Scientist: A phenylalanine in a loop, right after a proline, stands out in this site on the target, a cupin domain-containing protein. The binder is a nanobody, numbered sequentially along its chain.

The target sequence is MNALLKTPPEEQGSPLIFNMEPSALAGVPFHTNTANIVRYFSKQFPLHLAVHEVSPVLYPPADYTAPHLHDDCDEINIIISSDELVYKIVLGEEEFTVTNNACIWIPAGLLHSANVLSGAGFFVAVRLEKGRS

The starting nanobody is QVQLVESGGGLVQAGGSLRLSCAASGFTFDDKQSWWYRQAPGKEREWVAAIELGSGRTWYADSVKGRFTISRDNAKNTVYLQMNSLKPEDTAVYYCNVAVKYSSENDISYWGQGTQVTVSA

Predicted complex (target, then binder):
């Protein structure tokens, strides 16, 4: 990881340990806010890794994530809960209802979106960069 | 500095048409994506139409498919929303959004200030 350590060490006492900053979803492209989700992210972490903490959702909010694509990376979505977490997942032209525990592979260029329907838990998005040989 | 300015909103009777414009400055169209969102009073902001500015590929929310058309004119750095067969439930402030990618950082997006569309029965 050639870009590791471009910034001062994080507060945790090691340059290999990163704080993830909480924020609202509306700061993310293709997203608007919803009351039940806090996004955790580190700009210094060497991968694009976002964790959504989902507080209990009783009724589906309006879609806060618009369908979009990334031409330069694959994306993995992970839906995890100790109880129940249900998402509406769009992949290309198709829509799926996905229940935890699930891992979703989104190839580069595939139109996609993820919007919670019910429950509580964690949604994780990881981008895997293309072009590294 | 990136600026997005929406225009073309107004009052129209149901069944009518409006064309919204979003003029962009401070970037060039290439692999970016652009969106129209709307927000009605007391409701959450929702997306309605999107376009990949380089290729011209488009996609729509179900509520507007067949009635709304998003397009772009790269020479004018402008994105359009043609709204036909308008319904009172289309009444909202309409916002333009453009996603701009930086190479080593998070994607960034920009919002316009919005333009009001009011559809009377």
């Amino acid at each position: 990881m050639n870009a590791l350590l471009k910034t001062p060490p994080e507060e945790q006492g090691s340059p290999l340990i990163f704080n993830m900053e909480p924020s609202a979803l509306a700061g993310v492209p293709f997203h608007t806010n919803t009351a039940n989700i806090v996004r955790y992210f580190s700009k210094q972490f060497p991968l694009h890794l976002a964790v959504h903490e989902v507080s209990p959702v009783l009724y589906p909010p309006a879609d806060y994530t618009a369908p979009h694509l990334h031409d330069d990376c694959d994306e993995i979505n992970i839906i995890i809960s100790s109880d129940e977490l249900v998402y509406k997942i769009v992949l290309g032209e198709e829509e799926f209802t996905v229940t935890n525990n699930a891992c979703i592979w989104i190839p580069a260029g595939l139109l996609h979106s993820a919007n919670v329907l019910s429950g509580a838990g964690f949604f994780v998005a990881v981008r895997l960069e293309k072009g590294r040989s | 500095q990136v600026q997005l300015v929406e225009s073309g909103g107004g009052l129209v009777q149901a069944g009518g048409s409006l064309r919204l414009s979003c003029a962009a400055s401070g970037f060039t169209f290439d692999d970016k994506q652009s969106w129209w969102y709307r927000q009605a009073p007391g409701k959450e902001r929702e997306w309605v139409a999107a376009i990949e500015l380089g290729s011209g590929r488009t996609w729509y929310a179900d509520s507007v498919k067949g009635r709304f058309t998003i397009s772009r004119d790269n020479a004018k750095n402008t994105v359009y929303l043609q709204m036909n067969s308008l319904k009172p439930e289309d009444t909202a402030v309409y916002y333009c959004n453009v996603a701009v990618k930086y190479s080593s950082e998070n994607d960034i997006s920009y919002w316009g200030q919005g333009t009001q569309v009011t559809v009377s029965a």

What surrounds that phenylalanine?

Colleague: That is the target's Phe30, and the binder's Trp35 rests against it, Ala66 and His68. The binder's Trp47 and Trp59 lie against target Pro67, while CDR3 reaches target Pro29 and His48. These structures, like every gain, loss or tie we discuss, are computed rather than measured.

Scientist: What happens with N106V and S109I together in CDR3?

Colleague: That variant ranks far lower than the start. Originally, Asn106 hydrogen-bonds to the target's His48 and Ser109 sits against its Pro29. With two branched, nonpolar replacements, the binder cannot be placed reliably. Valine's side chain cannot make that hydrogen bond, but either change could be responsible.

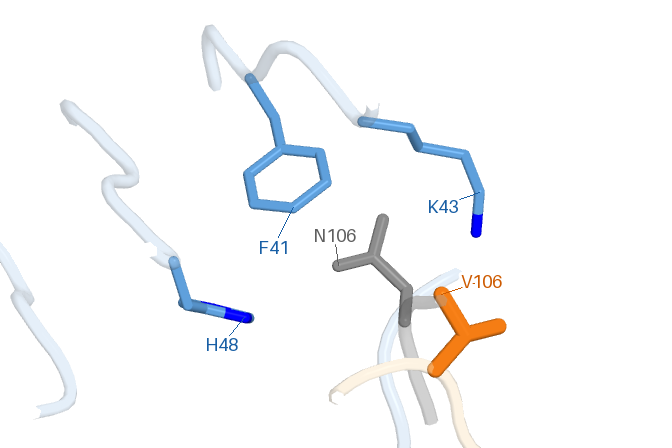
N106V is shown with the old side chain in gray, the new one in orange, and target Phe41, Lys43 and His48 in blue. Here and below, any dashes link polar atoms that lie close in one sampled model; a bond that most other predictions lack is treated as absent in the text.

Scientist: And D107Y, in the same loop?

Colleague: The calculation strongly disfavors it in this parent sequence. Asp107 only grazes the target's Pro29, and exchanging the small acid for a large aromatic ring leaves no dependable model of the complex. That faint original contact does not explain so large a drop.

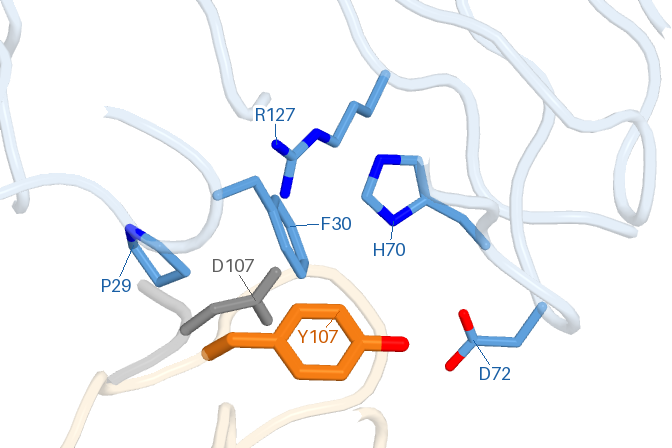
D107Y is shown with target Pro29, Phe30, His70, Asp72 and Arg127.

Scientist: What about N106D, which keeps the shape and adds a charge?

Colleague: It ranks about level with the start. In place of the hydrogen bond to the target's His48, Asp106 forms a salt bridge with its Arg39 and leans on its Phe41. One set of contacts seems to compensate for the other, and the parent sequence keeps Asn106.

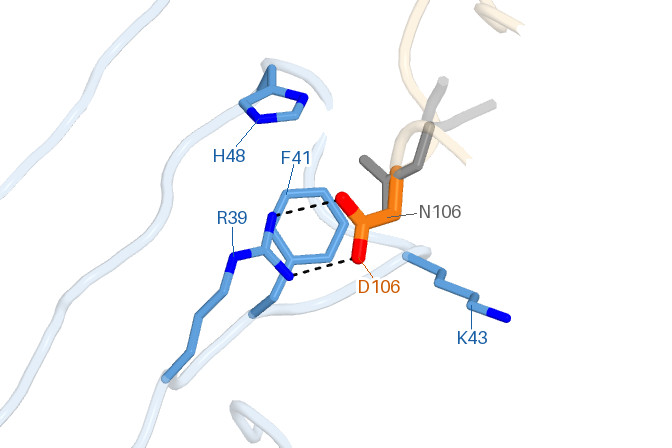
N106D appears beside target Arg39, Phe41, Lys43 and His48.

Scientist: How does S109K fare?

Colleague: It ranks much lower. The compact serine against the target's Pro29 becomes a long, positively charged lysine, and no trustworthy binding arrangement emerges. Perhaps room is limited there, although size and charge cannot be separated here.

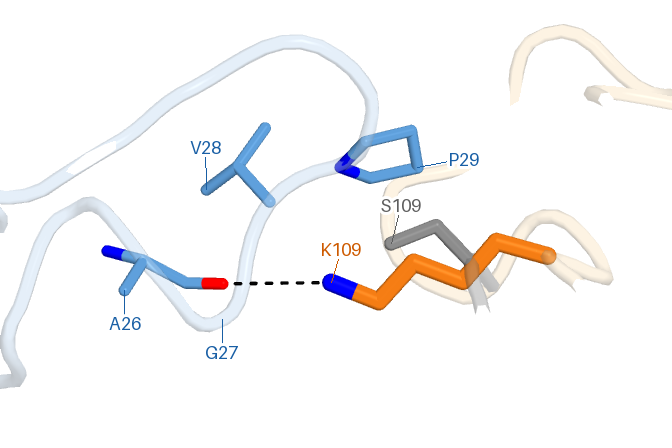
S109K is drawn with target Ala26, Gly27, Val28 and Pro29.

Scientist: Suppose D107Y comes paired with S109Q?

Colleague: The pair is heavily disfavored, so the start remains the parent sequence. Both original residues lie by the target's Pro29, and with the larger replacements the binder's position is uncertain. Since D107Y alone already ranks far lower in this background, we learn little about the glutamine.

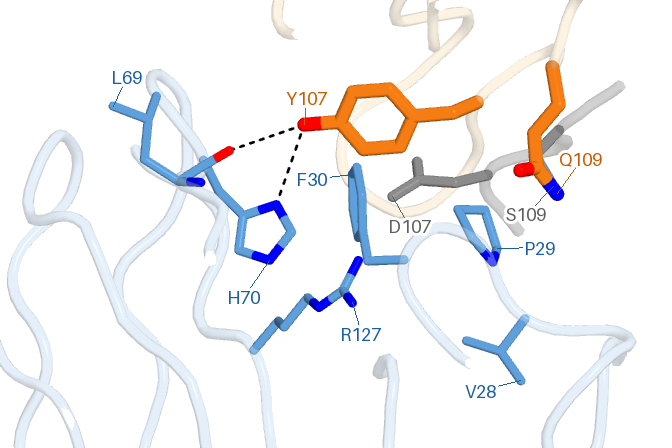
D107Y and S109Q are shown with target Val28, Pro29, Phe30, Leu69, His70 and Arg127.

Scientist: Over in CDR1, what does W35F do?

Colleague: The ranking is essentially unchanged, and the change is not kept. The smaller ring still covers the target's Phe30 and Ala66 but loses its His68. Elsewhere, binder Ser103 gains a hydrogen bond to target Asp72. A single ring appears sufficient for much of the packing here.

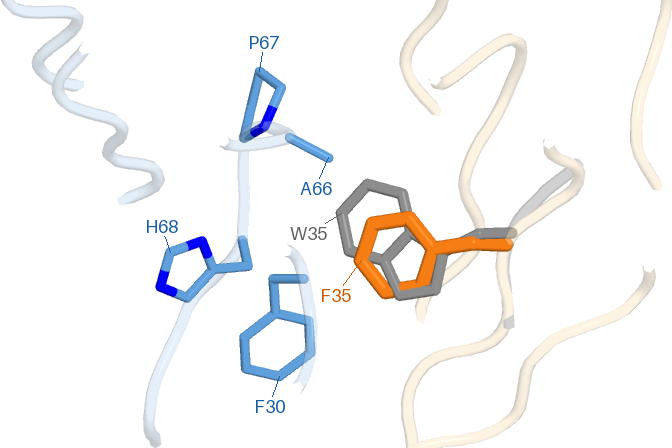
W35F is shown among target Phe30, Ala66, Pro67 and His68.

Scientist: And W35Y at the same position?

Colleague: This variant ranks higher and becomes the parent sequence. Like phenylalanine, tyrosine keeps contact with the target's Phe30 and Ala66 and gives up His68, but it also hydrogen-bonds to the backbone of target Pro67. The two rings differ only by a hydroxyl, so that bond is the likely source of the gain.

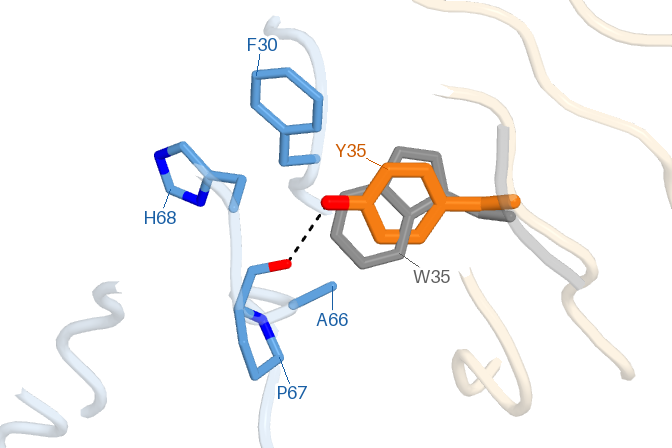
W35Y is shown among target Phe30, Ala66, Pro67 and His68.

Scientist: With Tyr35 in place, what comes of Q33V in CDR1 plus N106E in CDR3?

Colleague: They roughly tie with the parent sequence and are not carried forward. Gln33 lies against the target's Phe30 and Leu69 and hydrogen-bonds to the Leu69 backbone, whereas Val33 merely brushes its Leu111. Binder position 106 has no stable contact before or after.

The whole binder also shifts. Its Tyr37 and Arg45 leave target Thr32, its Trp47 and Arg57 pick up target Asp63 and Glu93 respectively, and its Trp59 moves a hydrogen bond from the target backbone at Pro67 to that at Gly92. The gains and losses may cancel.

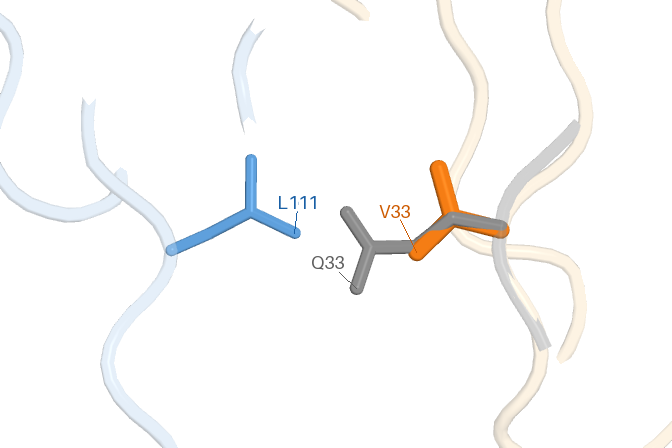
Q33V is shown near target Leu111, with the old binder laid onto the new pose.

Scientist: How does D107Y fare on the parent sequence carrying Tyr35?

Colleague: Here it is favored by the calculation, and it is kept. In this parent, Asp107 touches the target's Pro29 and forms a salt bridge with its Arg127. Tyr107 gives up the bridge but spreads across target Pro29, Phe30 and His70, all rings that suit an aromatic partner. Binder Glu105 also settles against target His48 and Arg127, hydrogen-bonding to the latter through its own backbone.

Only W35Y separates this variant from the earlier D107Y that ranks far lower. Both tyrosines touch target Phe30, so the smaller residue at 35 may let Tyr107 fit.

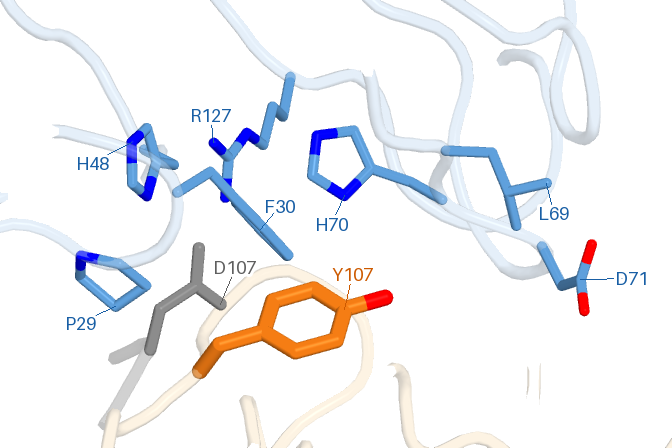
D107Y appears with target Pro29, Phe30, His48, Leu69, His70, Asp71 and Arg127.

Scientist: What does S109E do from there?

Colleague: It ranks far lower, and Ser109 stays. Serine nestles against the target's Pro29, while the glutamate variant has no convincing placement. Lysine and glutamate are both disfavored despite opposite charges, which suggests that length, or charge of either sign, suits this spot poorly.

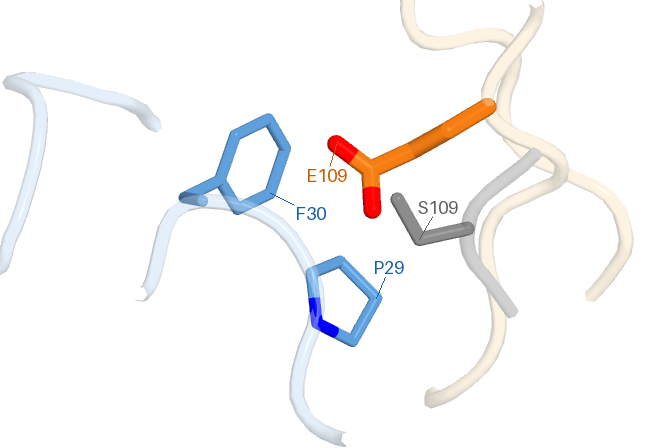
S109E is drawn beside target Pro29 and Phe30.

Scientist: E105G removes a CDR3 side chain altogether. What is the result?

Colleague: The calculation favors it, making this the new parent sequence. Glu105 touches the target's His48, Arg127 and Glu129 and hydrogen-bonds to the backbones of His48 and Glu129, but it brings its negative charge close to that of Glu129. Gly105 uses its own backbone to keep the bond to Arg127 and form one to His48. Relief of repulsion probably helps, and glycine's flexibility may let the loop fit more closely.

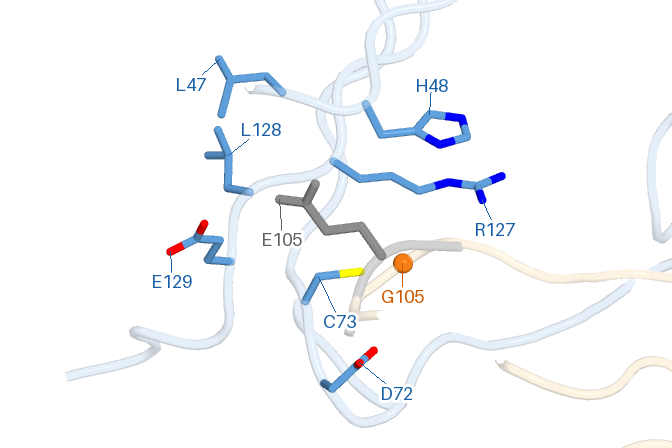
E105G is shown with target Leu47, His48, Asp72, Cys73, Arg127, Leu128 and Glu129.

Scientist: And R57K, in CDR2?

Colleague: It ranks about the same, so Arg57 remains. Arginine only skims the target's Leu69, Gly109 and Leu111, and lysine skims just Leu69. With the charge preserved and the contacts so light, there is presumably little to gain or lose.

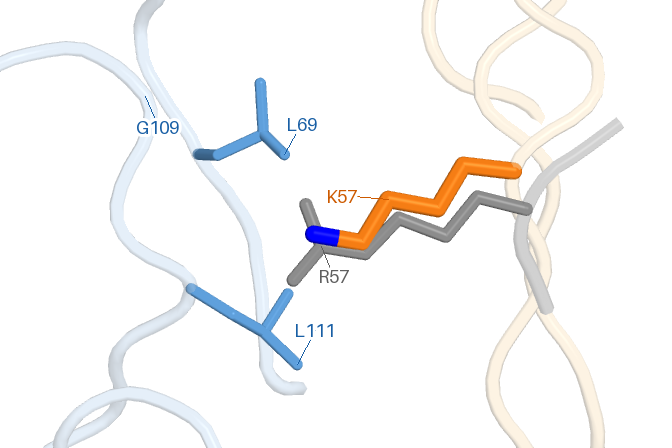
R57K appears near target Leu69, Gly109 and Leu111.

Scientist: What about D30S with K32H, both in CDR1?

Colleague: Together they rank higher, and both enter the parent sequence. Neither position holds a lasting contact with the target before or after, and elsewhere binder Glu52 loses its packing against target Leu69. The contacts do not explain the gain, and neither change can be credited alone.

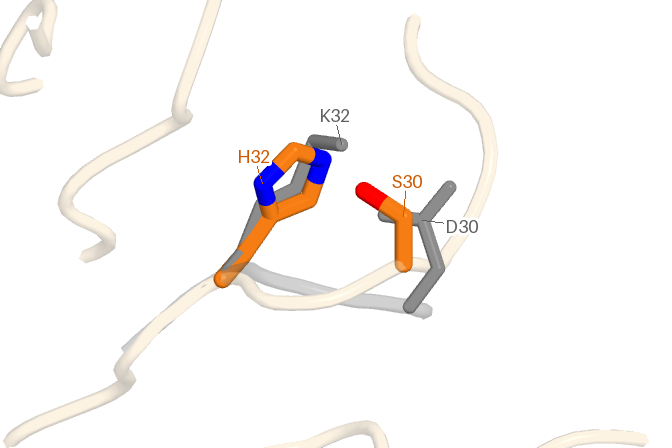
D30S and K32H are shown with the old binder laid onto the new pose and no target residue close enough to draw.

Scientist: Back in CDR3, how does N106H compare?

Colleague: It is strongly disfavored. Asn106 hydrogen-bonds to the target's His48 in the parent sequence, whereas His106 lies against its Leu110, with the binder docked differently. The bulkier ring may not fit where the amide does.

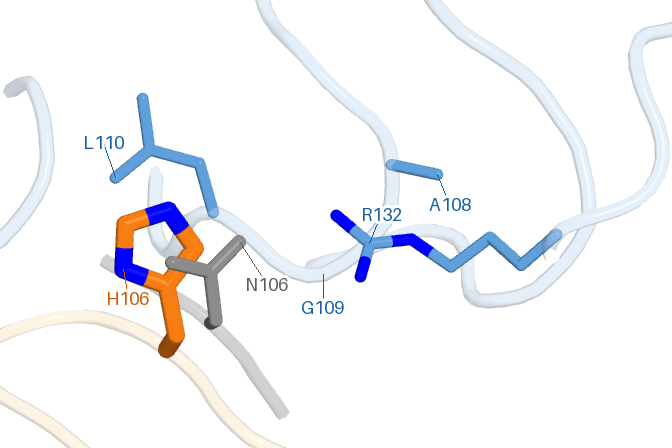
N106H is shown with target Ala108, Gly109, Leu110 and Arg132, with the old binder laid onto the new pose.

Scientist: And N106T, with a small polar side chain?

Colleague: That also ranks far lower, so Asn106 is retained. No reliable complex is predicted, leaving nothing to compare with the bond to target His48. Threonine can form hydrogen bonds, but it branches close to the backbone and may lack the reach or loop geometry that asparagine allows.

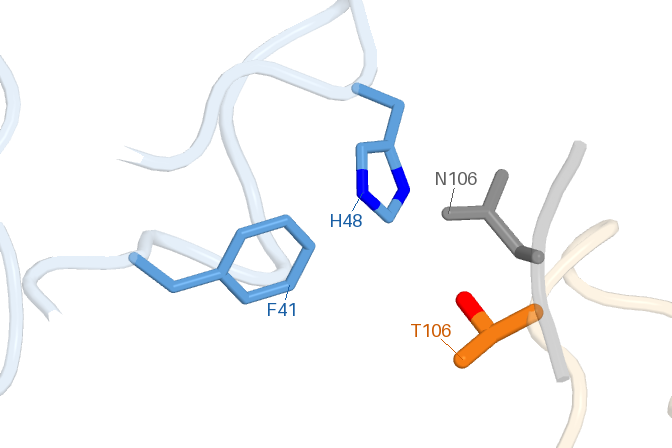
N106T is shown with target Phe41 and His48, with the variant laid onto the earlier design's pose.

Scientist: What happens with Y107F?

Colleague: The variant ranks much lower, and tyrosine stays. Phe107 still covers the target's Pro29, Phe30 and His70, but it lacks the hydrogen bond that Tyr107 makes to His70 in this parent sequence. With the packing partners unchanged, the missing hydroxyl is the likely cause.

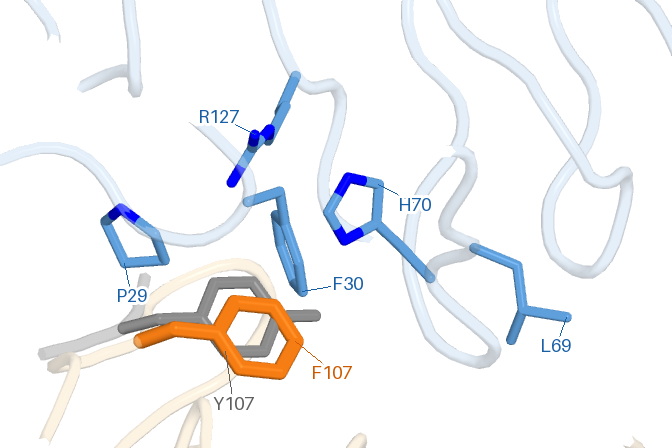
Y107F is drawn with target Pro29, Phe30, Leu69, His70 and Arg127.

Scientist: Which design comes out best overall?

Colleague: The one carrying D30S, K32H, W35Y, E105G and D107Y. It ranks far higher than the start, and its interface is predicted with confidence.

Its sequence is QVQLVESGGGLVQAGGSLRLSCAASGFTFSDHQSYWYRQAPGKEREWVAAIELGSGRTWYADSVKGRFTISRDNAKNTVYLQMNSLKPEDTAVYYCNVAVKYSSGNYISYWGQGTQVTVSA

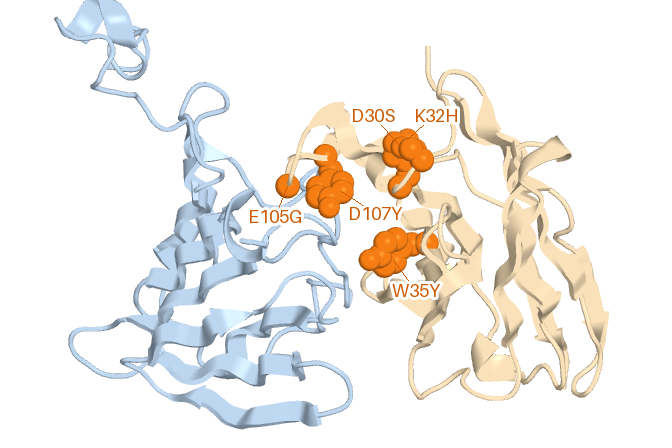
The whole final complex is shown with the target in pale blue, the binder in pale orange, and side chains that differ from the start as orange spheres.

Scientist: So what does this target want from a binder?

Colleague: The predictions favor aromatic rings around the target's Phe30 that also make a hydrogen bond: binder Tyr35 to the target's Pro67 backbone, and binder Tyr107 to its His70. Tyr107 is favored only with Tyr35 present. Around them, the binder's Gln33, Trp47 and Trp59 cover the target's stretch from Ala66 to Leu69, and its Lys101 and Ser104 engage target Asp72, though none of these is changed in isolation.

In CDR3, the predictions favor glycine at 105, whose backbone meets target His48 and Arg127, and a small serine at 109 against target Pro29. Position 106 suits asparagine, with aspartate comparable in the starting design. They argue against an acid at 105 beside target Glu129, histidine or threonine at 106, losing the hydroxyl at 107, and long, charged side chains at 109.